The surface that this binder covers is largely greasy. It is built from helices near the two ends of the target, with charged side chains scattered among the greasy ones and a few loop residues at the edge. The target is a winged helix-turn-helix transcriptional regulator from Rhodobacterales, a member of a family best known for binding DNA. Both the structures and the binding effects described here were computed, not measured, so whether any of these designs really binds is unknown.

Target sequence: MPKHENDENIARALKSLCHPRRIIIMRLLSETKGSELAFRQLQLATGLKNNTLLHHLREMERGWLLTRQRKGPETYYKLSADSLLHSMDLIHEIMNARFHSSQAA

Starting binder sequence: DDEDLAEQVIDLVEVFVKILARYIRRVGRDPRKAERAIRKLERFLREFSAKVEKITDDDEDDLVEALSEVFAKIKDVIKEAKQ

Here is the predicted structure of the unmutated complex.
Amino acid sequence: MPKHENDENIARALKSLCHPRRIIIMRLLSETKGSELAFRQLQLATGLKNNTLLHHLREMERGWLLTRQRKGPETYYKLSADSLLHSMDLIHEIMNARFHSSQAA
Amino acid sequence: DDEDLAEQVIDLVEVFVKILARYIRRVGRDPRKAERAIRKLERFLREFSAKVEKITDDDEDDLVEALSEVFAKIKDVIKEAKQ
């Protein structure tokens, strides 16, 4: 069966959401009491260079996986039920767009 | 490094279930109802993992479909647990 154009978008969304370094960041956050860590704590735990870590955190924030809050001199990143539920809605929307595009073709 | 996309998707849902279970325990008014909801989430994760392991070739369409399905079930449990 021929694939339609949304297959690449779905694959890209999955790989962005399931990126190994982002899963590690989520796991680290999930293991703290508040599901929240400062940027420095994430650096120490992941061993990632600043630019690399910032890239992933920025993309995860754009994807609604986590939220950012400044607390004094430090920036904290938090994984919450609301952000996870929102991320789930985004995957559902991707599937609906694929179904719509397939029918329109 | 050729990581298995199916394994990554399972890991993602595992993290989601862990966070959401903690959420249910925090916001749940009835501890027995909260624990039943958490057991549902764990069952959905097991069923999801089994389904994903049978998806051949790490077909992204099939993985997204399975993910959408389990997310819908998880959302229903969270909505019910908040009431």
């Amino acid at each position: 069966m021929p694939k339609h154009e949304n297959d690449e978008n779905i694959a890209r969304a999955l790989k962005s959401l399931c990126h190994p370094r982002r899963i590690i960041i989520m796991r680290l956050l999930s293991e703290t009491k508040g599901s929240e860590l400062a940027f420095r704590q994430l650096q120490l735990a992941t061993g990632l260079k600043n630019n690399t870590l910032l890239h992933h955190l920025r993309e995860m924030e754009r994807g609604w996986l986590l939220t950012r809050q400044r607390k004094g001199p430090e920036t904290y990143y938090k994984l919450s039920a609301d952000s996870l539920l929102h991320s789930m809605d985004l995957i559902h929307e991707i599937m609906n767009a694929r179904f719509h595009s397939s029918q329109a073709a | 490094d050729d990581e298995d996309l199916a394994e990554q998707v399972i890991d993602l849902v595992e993290v989601f279930v862990k966070i959401l279970a903690r959420y249910i325990r925090r916001v749940g008014r009835d501890p027995r109802k909260a624990e039943r909801a958490i057991r549902k989430l764990e069952r959905f994760l097991r069923e999801f993992s089994a389904k994903v392991e049978k998806i051949t070739d790490d077909d992204e369409d099939d993985l997204v479909e399975a993910l959408s399905e389990v997310f819908a079930k998880i959302k229903d449990v969270i909505k019910e647990a908040k009431q």

The binder is a minibinder that meets the target with two of its helices, the first and the third. In the starting model, Leu12, Val15, Phe16 and Ile19 of helix 1 lay against target residues including Leu17, Met26, Leu79 and Leu84. Val64, Phe71, Ile74 and Ile78 of helix 3 lay against the target's Leu85, Met88, Ile91 and Met95, among others. Polar contacts bordered this core: binder Arg22 hydrogen-bonded to target Ser30, Thr32 and Ser35, and binder Lys75 paired with target Asp89. This design was the first baseline; each round changed two binder residues in the baseline of the moment.

## Round 1: Leu12Phe and Ser68Leu

Together, these changes were predicted to improve binding by a large margin, and both were carried into the baseline. On helix 1, Leu12 had touched the target's Leu17, Cys18 and Met26; Phe12 kept those contacts and added Leu65 and Ile91. On helix 3, Ser68 gave up a hydrogen bond to target His92, but Leu68 still lay against His92 and Met95. A likely reason is that larger, greasier side chains suit this greasy surface, though the two effects cannot be separated.

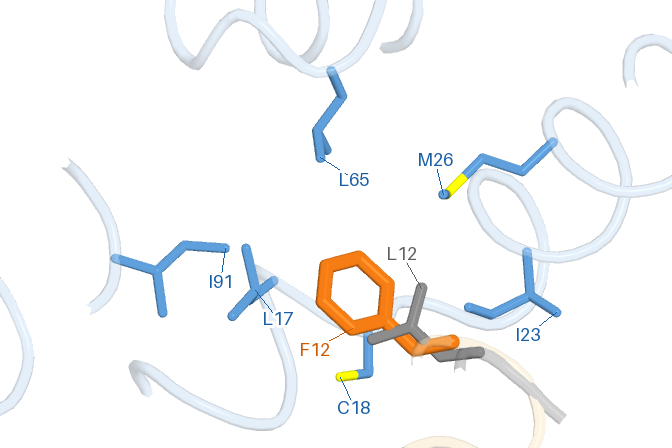
Leu12Phe, with the old binder side chain in gray, the new one in orange, and target residues including Leu17, Met26, Leu65 and Ile91 in blue. In every panel, a dashed line is a polar contact in that particular model; the discussion ignores those that don't recur across predictions.

## Round 2: Leu68Tyr and Phe71Ser

This pair was predicted to impair binding severely, so the baseline stood. In helix 3, Leu68 had rested on the target's His92 and Met95, and Phe71 on Met88 and Ile91. The model gave no reliable placement for the variant, so its new contacts are unknown. Serine is small and polar, and probably a poor substitute for phenylalanine beside Met88 and Ile91; tyrosine's share is unclear.

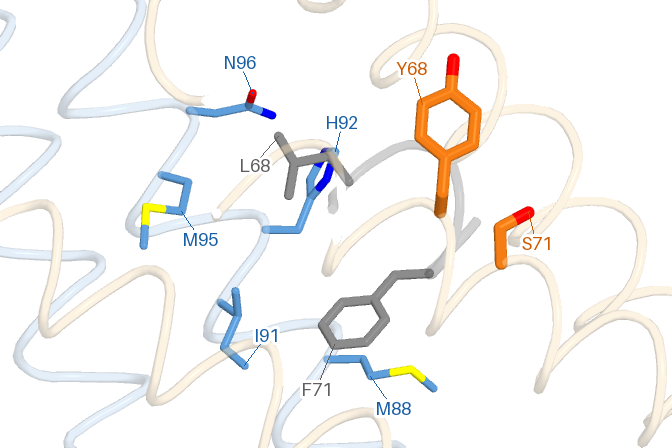
Leu68Tyr and Phe71Ser laid onto the earlier design's pose, near target Met88, Ile91, His92 and Met95.

## Round 3: Leu68Arg and Phe71Leu

Binding was again predicted to be much impaired, and neither change was kept. The same two helix 3 positions were involved, and once more the variant could not be placed with confidence. Arg68 would bring a positive charge to a spot where leucine had met His92 and Met95, while Leu71 stays greasy but loses the aromatic ring. Either could have contributed.

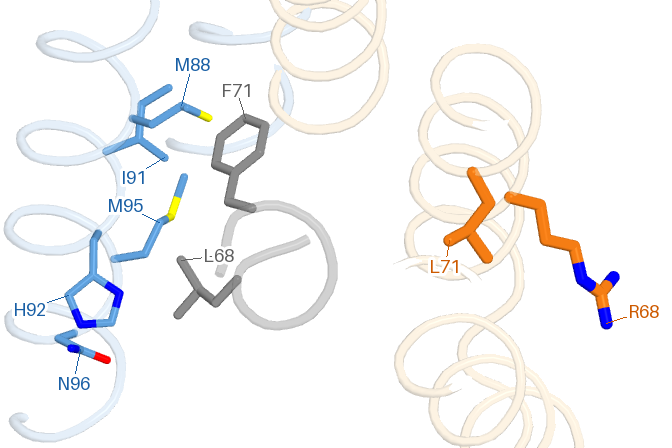
Leu68Arg and Phe71Leu laid onto the earlier design's pose, near target Met88, Ile91, His92 and Met95.

## Round 4: Phe71Gln and Ile78Lys

The prediction was a large loss of binding, leaving the baseline unchanged. Phe71 had covered the target's Met88 and Ile91, and Ile78, further along helix 3, had touched Leu85. No dependable pose showed what replaced those contacts. Both new side chains are polar, one of them charged, which probably suits these greasy neighbors badly.

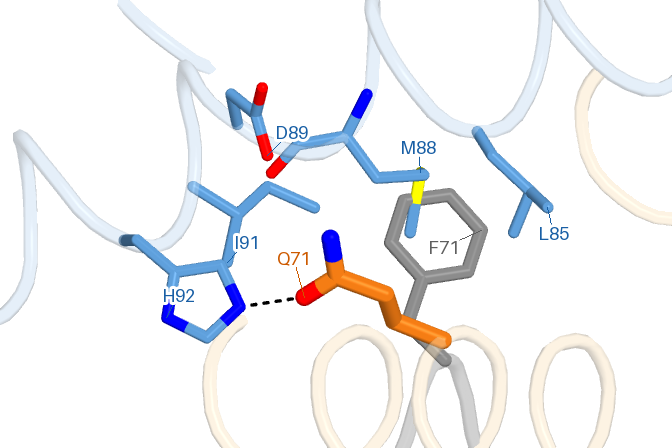
Phe71Gln, with target Leu85, Met88, Asp89, Ile91 and His92.

## Round 5: Phe16Trp and Phe71Lys

These changes, too, were predicted to impair binding heavily, and they were dropped. Phe16 on helix 1 had been in contact with four greasy target residues: Met26, Leu65, Leu84 and Met88. Phe71 shared Met88 with it and also reached Ile91. The variant's own contacts could not be modelled reliably. Tryptophan may be too bulky for the space phenylalanine filled, and lysine puts a charge among greasy residues; the round does not say which mattered more.

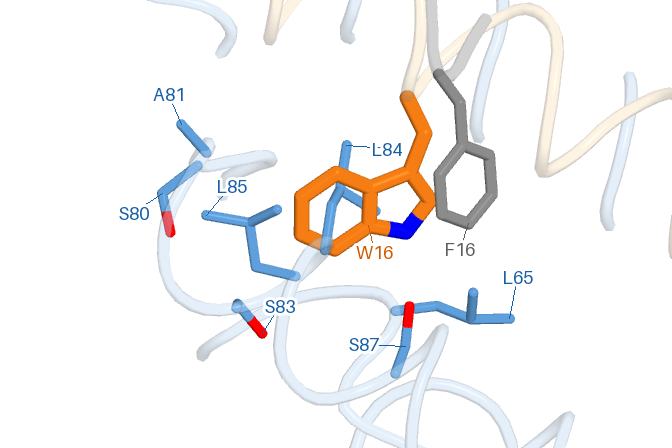
Phe16Trp laid onto the earlier design's pose, near target Leu65, Leu84 and Leu85.

## Round 6: Lys18Glu and Phe71Met

Predicted binding fell sharply, and the baseline was retained. This variant did have a usable pose. On helix 1, Glu18 exchanged a contact with target Ser30 for a salt bridge with target Arg27. On helix 3, Met71 kept Met88 but lost Ile91. Binder Arg22 also lost its hydrogen bond to target Ser35. The new salt bridge evidently did not make up for these losses, though their individual weights are unknown.

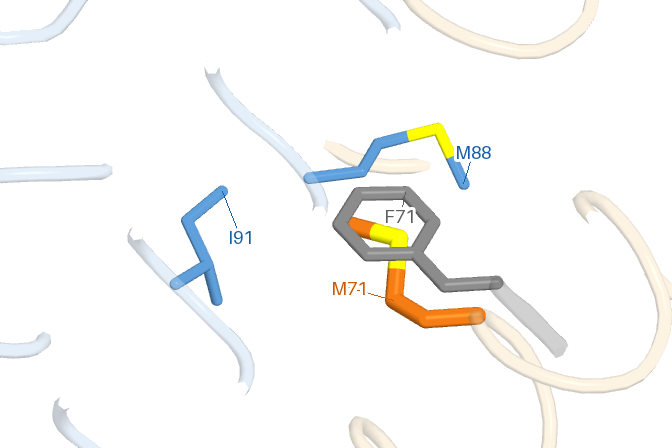
Phe71Met, with target Met88 and Ile91.

## Round 7: Val9Thr and Ile19Met

This helix 1 pair was predicted to impair binding greatly, so it was not adopted. Thr9 kept the target's Cys18 but lost Leu14, perhaps because threonine is more polar than valine. Met19 held all of isoleucine's contacts: Ser30, Leu79 and Leu84. Neighboring Lys18 lost its touch on Ser30. Such modest shifts do not fully explain so large a drop.

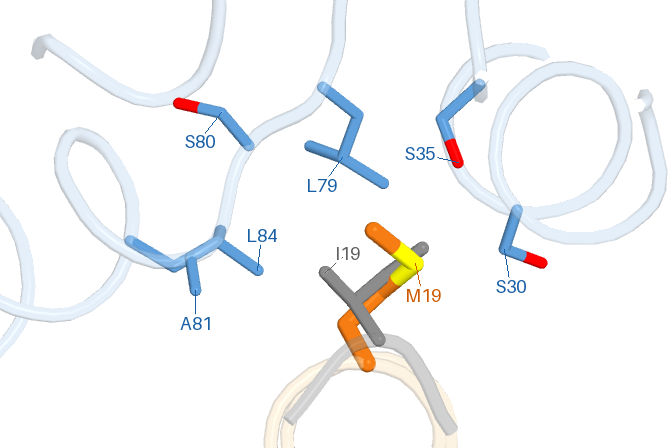
Ile19Met, with target Ser30, Leu79, Leu84 and nearby residues.

## Round 8: Val9Gly and Glu60Arg

Another severe loss of binding was predicted, and the baseline stayed put. Val9 had touched the target's Leu14 and Cys18; Glu60, at the start of the helix 3 contact strip, had touched Ala11. The variant's pose was too uncertain to read. Glycine has no side chain with which to replace valine's contacts, a plausible part of the loss, but the effect of Arg60 cannot be separated from it.

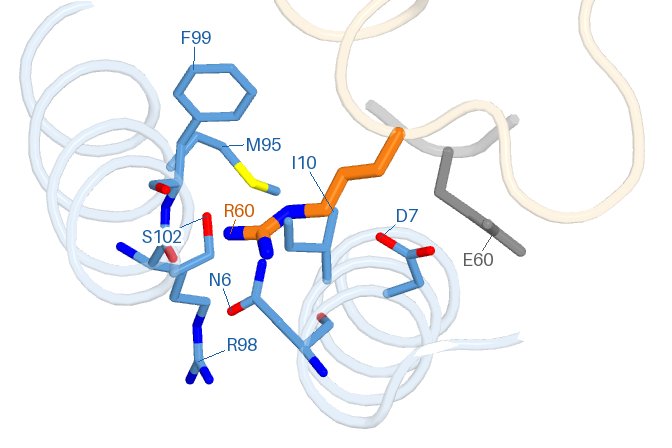
Glu60Arg laid onto the earlier design's pose, near target Asp7, Ile10, Met95 and Phe99.

## Round 9: Val15Ile and Lys82Arg

Here the prediction was a plain improvement, and the pair joined the baseline. Val15 on helix 1 had touched the target's Met26; the slightly larger Ile15 reached Arg27 as well. Near the end of helix 3, Lys82 had no steady partner, whereas Arg82 formed a salt bridge with the target's own residue 82, an aspartate. Added greasy contact and paired opposite charges may both have helped.

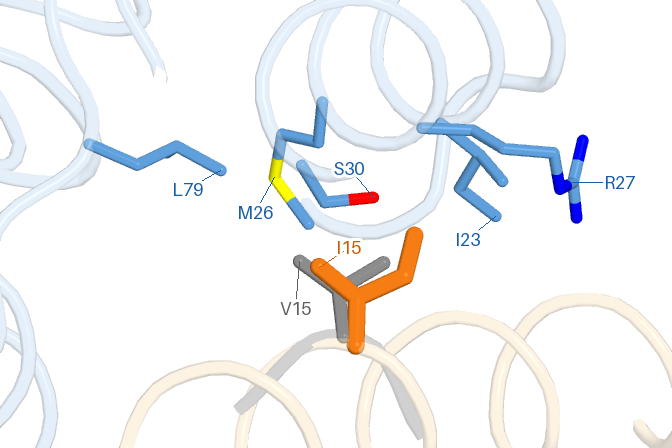
Val15Ile, with target Ile23, Met26, Arg27, Ser30 and Leu79.

## Round 10: Gln8Trp and Ile78Trp

Two tryptophans were predicted to impair binding strongly, and the baseline was kept. Trp8 on helix 1 actually widened its contacts, from target Pro20 alone to Cys18, Pro20 and Ile23, while Trp78 on helix 3 still met Leu85. Elsewhere, binder Phe16 lost target Leu65, Lys18 lost its hydrogen bond to Ser30, and Glu60 lost Ala11. Fitting two such bulky side chains may have disturbed the rest of the interface.

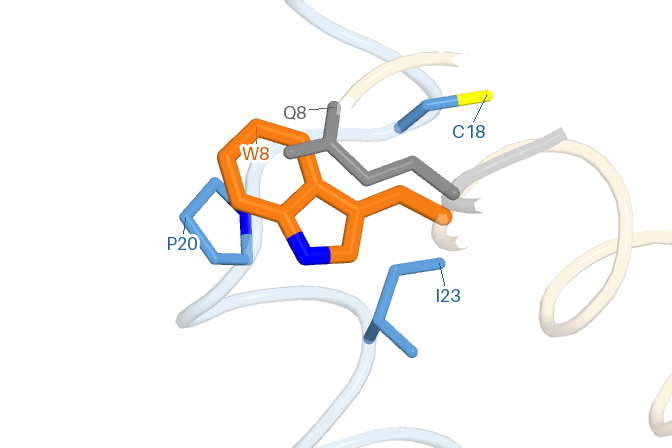
Gln8Trp, with target Cys18, Pro20 and Ile23.

## Round 11: Gln8Leu and Asp61Arg

Binding was predicted to improve clearly, and both changes entered the baseline. Leu8 kept target Pro20 and added Ile23. On helix 3, Asp61 had sat near the target's Asp7, a like charge; Arg61 instead formed a salt bridge with Asp7, hydrogen-bonded to Ser102, and lay against Ile10 and Phe99. Turning a repulsion into an attraction is a likely contributor, alongside the greasier residue 8.

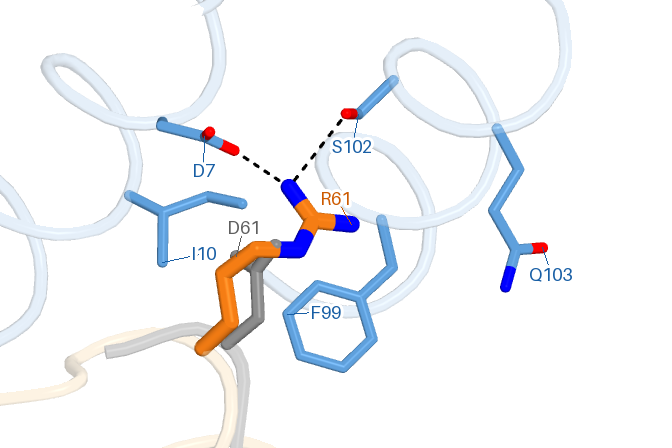
Asp61Arg, with target Asp7, Ile10, Phe99, Ser102 and Gln103.

## Round 12: Ile19Val and Ile78Met

The pair was predicted to do binding great harm and was set aside. Ile19 had touched the target's Ser30, Leu79, Ser80 and Leu84, and Ile78 had touched Leu85. The new contacts could not be modelled with confidence. Both replacements remain greasy, so polarity is no explanation; a change of side-chain shape may matter, but this round alone cannot say at which position.

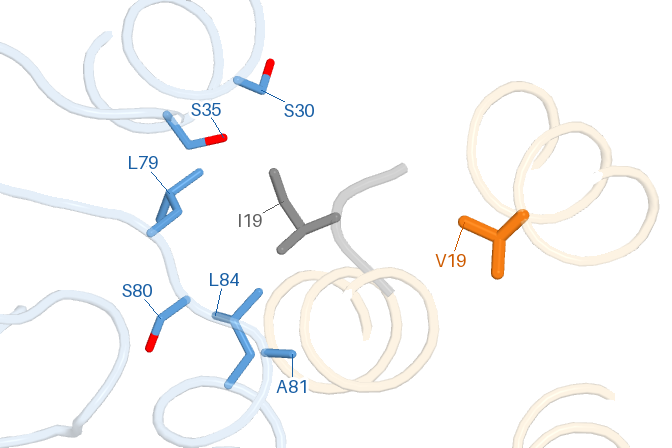
Ile19Val laid onto the earlier design's pose, near target Ser30, Leu79, Ser80 and Leu84.

## Round 13: Asp11Glu and Glu60Tyr

Predicted binding was essentially unchanged, so the baseline remained. Glu11 on helix 1 preserved aspartate's salt bridge with target Arg27 and also touched Ile23. On helix 3, Tyr60 replaced a salt bridge to target Lys15 with a hydrogen bond to it, keeping Ala11 but losing Leu14. These small gains and losses may roughly cancel.

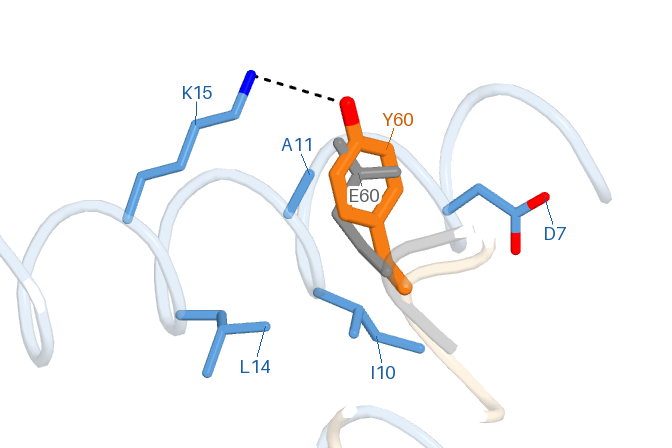
Glu60Tyr, with target Asp7, Ile10, Ala11, Leu14 and Lys15.

## Round 14: Glu65Lys and Ile74Leu

A large loss of binding was predicted, and neither change was taken up. In helix 3, Glu65 had lain against the target's Phe99 and Ile74 against Met88. The variant had no trustworthy pose. Lysine reverses the charge at 65, while leucine merely reshapes a greasy side chain at 74; the known contacts do not show which was costly.

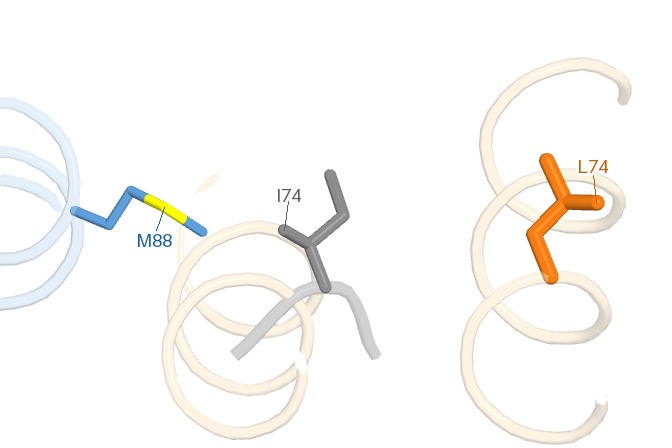
Ile74Leu laid onto the earlier design's pose, near target Met88.

## Round 15: Asp11Glu and Ile19Val

This combination was predicted to leave binding about where it was, and the baseline did not change. Glu11 again kept the salt bridge with target Arg27 and touched Ile23. Val19 lost Ser30 and Ser80 but held Leu79 and Leu84, perhaps enough greasy contact to suffice. Since valine was tolerated here, suspicion for Round 12 shifts toward Ile78Met, without proof.

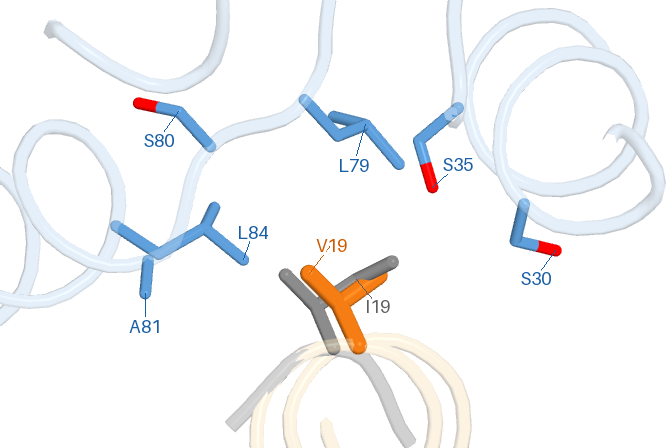
Ile19Val, with target Ser30, Leu79, Ser80, Leu84 and nearby residues.

## Round 16: Arg22Lys and Val64Ala

Binding was predicted to suffer badly, and the baseline held. Arg22, late in helix 1, had hydrogen-bonded to the backbone of target Ser30 and to Ser35. Val64 on helix 3 had touched Leu14, Met95 and Phe99. No firm pose was available for the variant. Lysine keeps the charge but offers fewer hydrogen-bonding groups, and alanine is smaller than valine; both are possible causes.

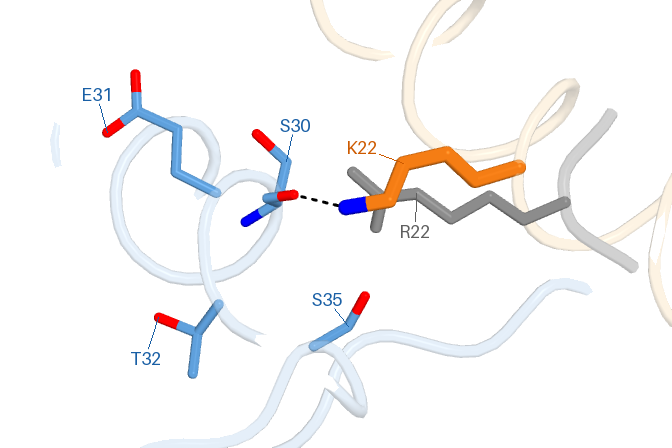
Arg22Lys, with target Ser30, Glu31, Thr32 and Ser35.

## Round 17: Ile19Thr and Glu65Trp

These changes were predicted to weaken binding greatly and went no further. Ile19 had its usual neighbors, target Ser30, Leu79, Ser80 and Leu84, and Glu65 had Phe99. The variant's contacts could not be resolved. Threonine is close to valine in size but more polar, which may be a drawback beside two leucines, while the much larger Trp65 may also have been at fault.

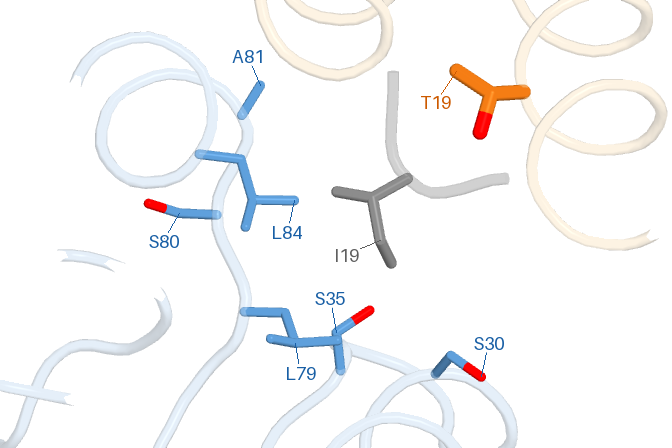
Ile19Thr laid onto the earlier design's pose, near target Ser30, Leu79, Ser80 and Leu84.

## Round 18: Leu5Glu and Glu65Ala

No real change in binding was predicted, and the baseline was left as it was. At the start of the helix 1 contacts, Glu5 kept target Leu14 and exchanged leucine's contact with Lys15 for a salt bridge. Ala65 still touched Phe99. Opposite charges probably offset the greasy contact lost at position 5.

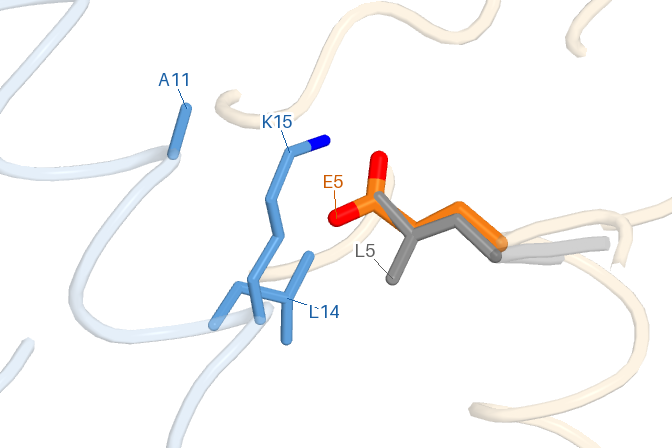
Leu5Glu, with target Ala11, Leu14 and Lys15.

## What this target wants from a binder

The best design overall was the baseline set in Round 11. It carries Gln8Leu, Leu12Phe, Val15Ile, Asp61Arg, Ser68Leu and Lys82Arg, and is predicted to bind far better than the starting design.

Final binder sequence: DDEDLAELVIDFVEIFVKILARYIRRVGRDPRKAERAIRKLERFLREFSAKVEKITDDDERDLVEALLEVFAKIKDVIKEARQ

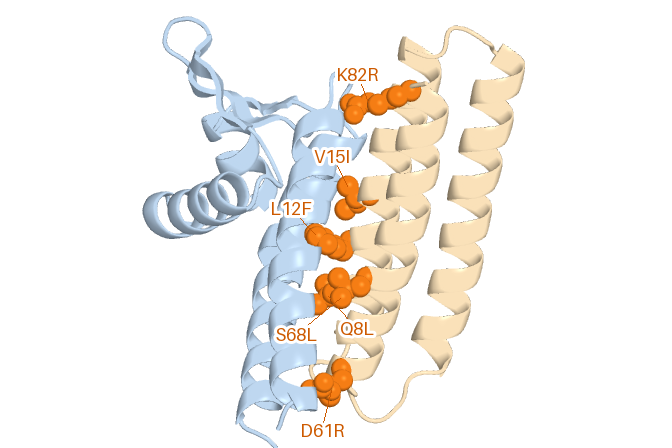
The whole final complex, with the target in pale blue, the binder in pale orange, and the side chains that differ from the start as orange spheres.

The predictions favor a continuous greasy core. On helix 1 that means leucine at 8, valine at 9, phenylalanine at 12 and 16, and isoleucine at 15, with isoleucine or valine at 19. On helix 3 it means valine at 64, leucine at 68, phenylalanine at 71 and isoleucine at 74 and 78. Phe71 has the most consistent support: serine, leucine, glutamine, lysine and methionine all appeared in much weaker variants, though always beside a second change. Lysine, tryptophan and methionine at 78 shared that fate, with the same caveat.

Around the core, the predictions favor charges that answer the target's own: arginine at 61 and 82 for Asp7 and Asp82, lysine at 75 for Asp89, and an acid at 11 for Arg27. Arg22 is best kept for its hydrogen bonds to Ser30 and Ser35. Positions 5 and 60 look more forgiving, since glutamate at 5 and tyrosine at 60 cost nothing noticeable, and alanine was tolerated at 65.

What to avoid is polar or charged side chains within the core, like charges facing Asp7, and extra bulk added on the strength of contacts alone: the tryptophans of Round 10 kept or gained contacts, yet that variant was predicted to bind far worse. Because changes came in pairs, most of these single-position lessons remain provisional.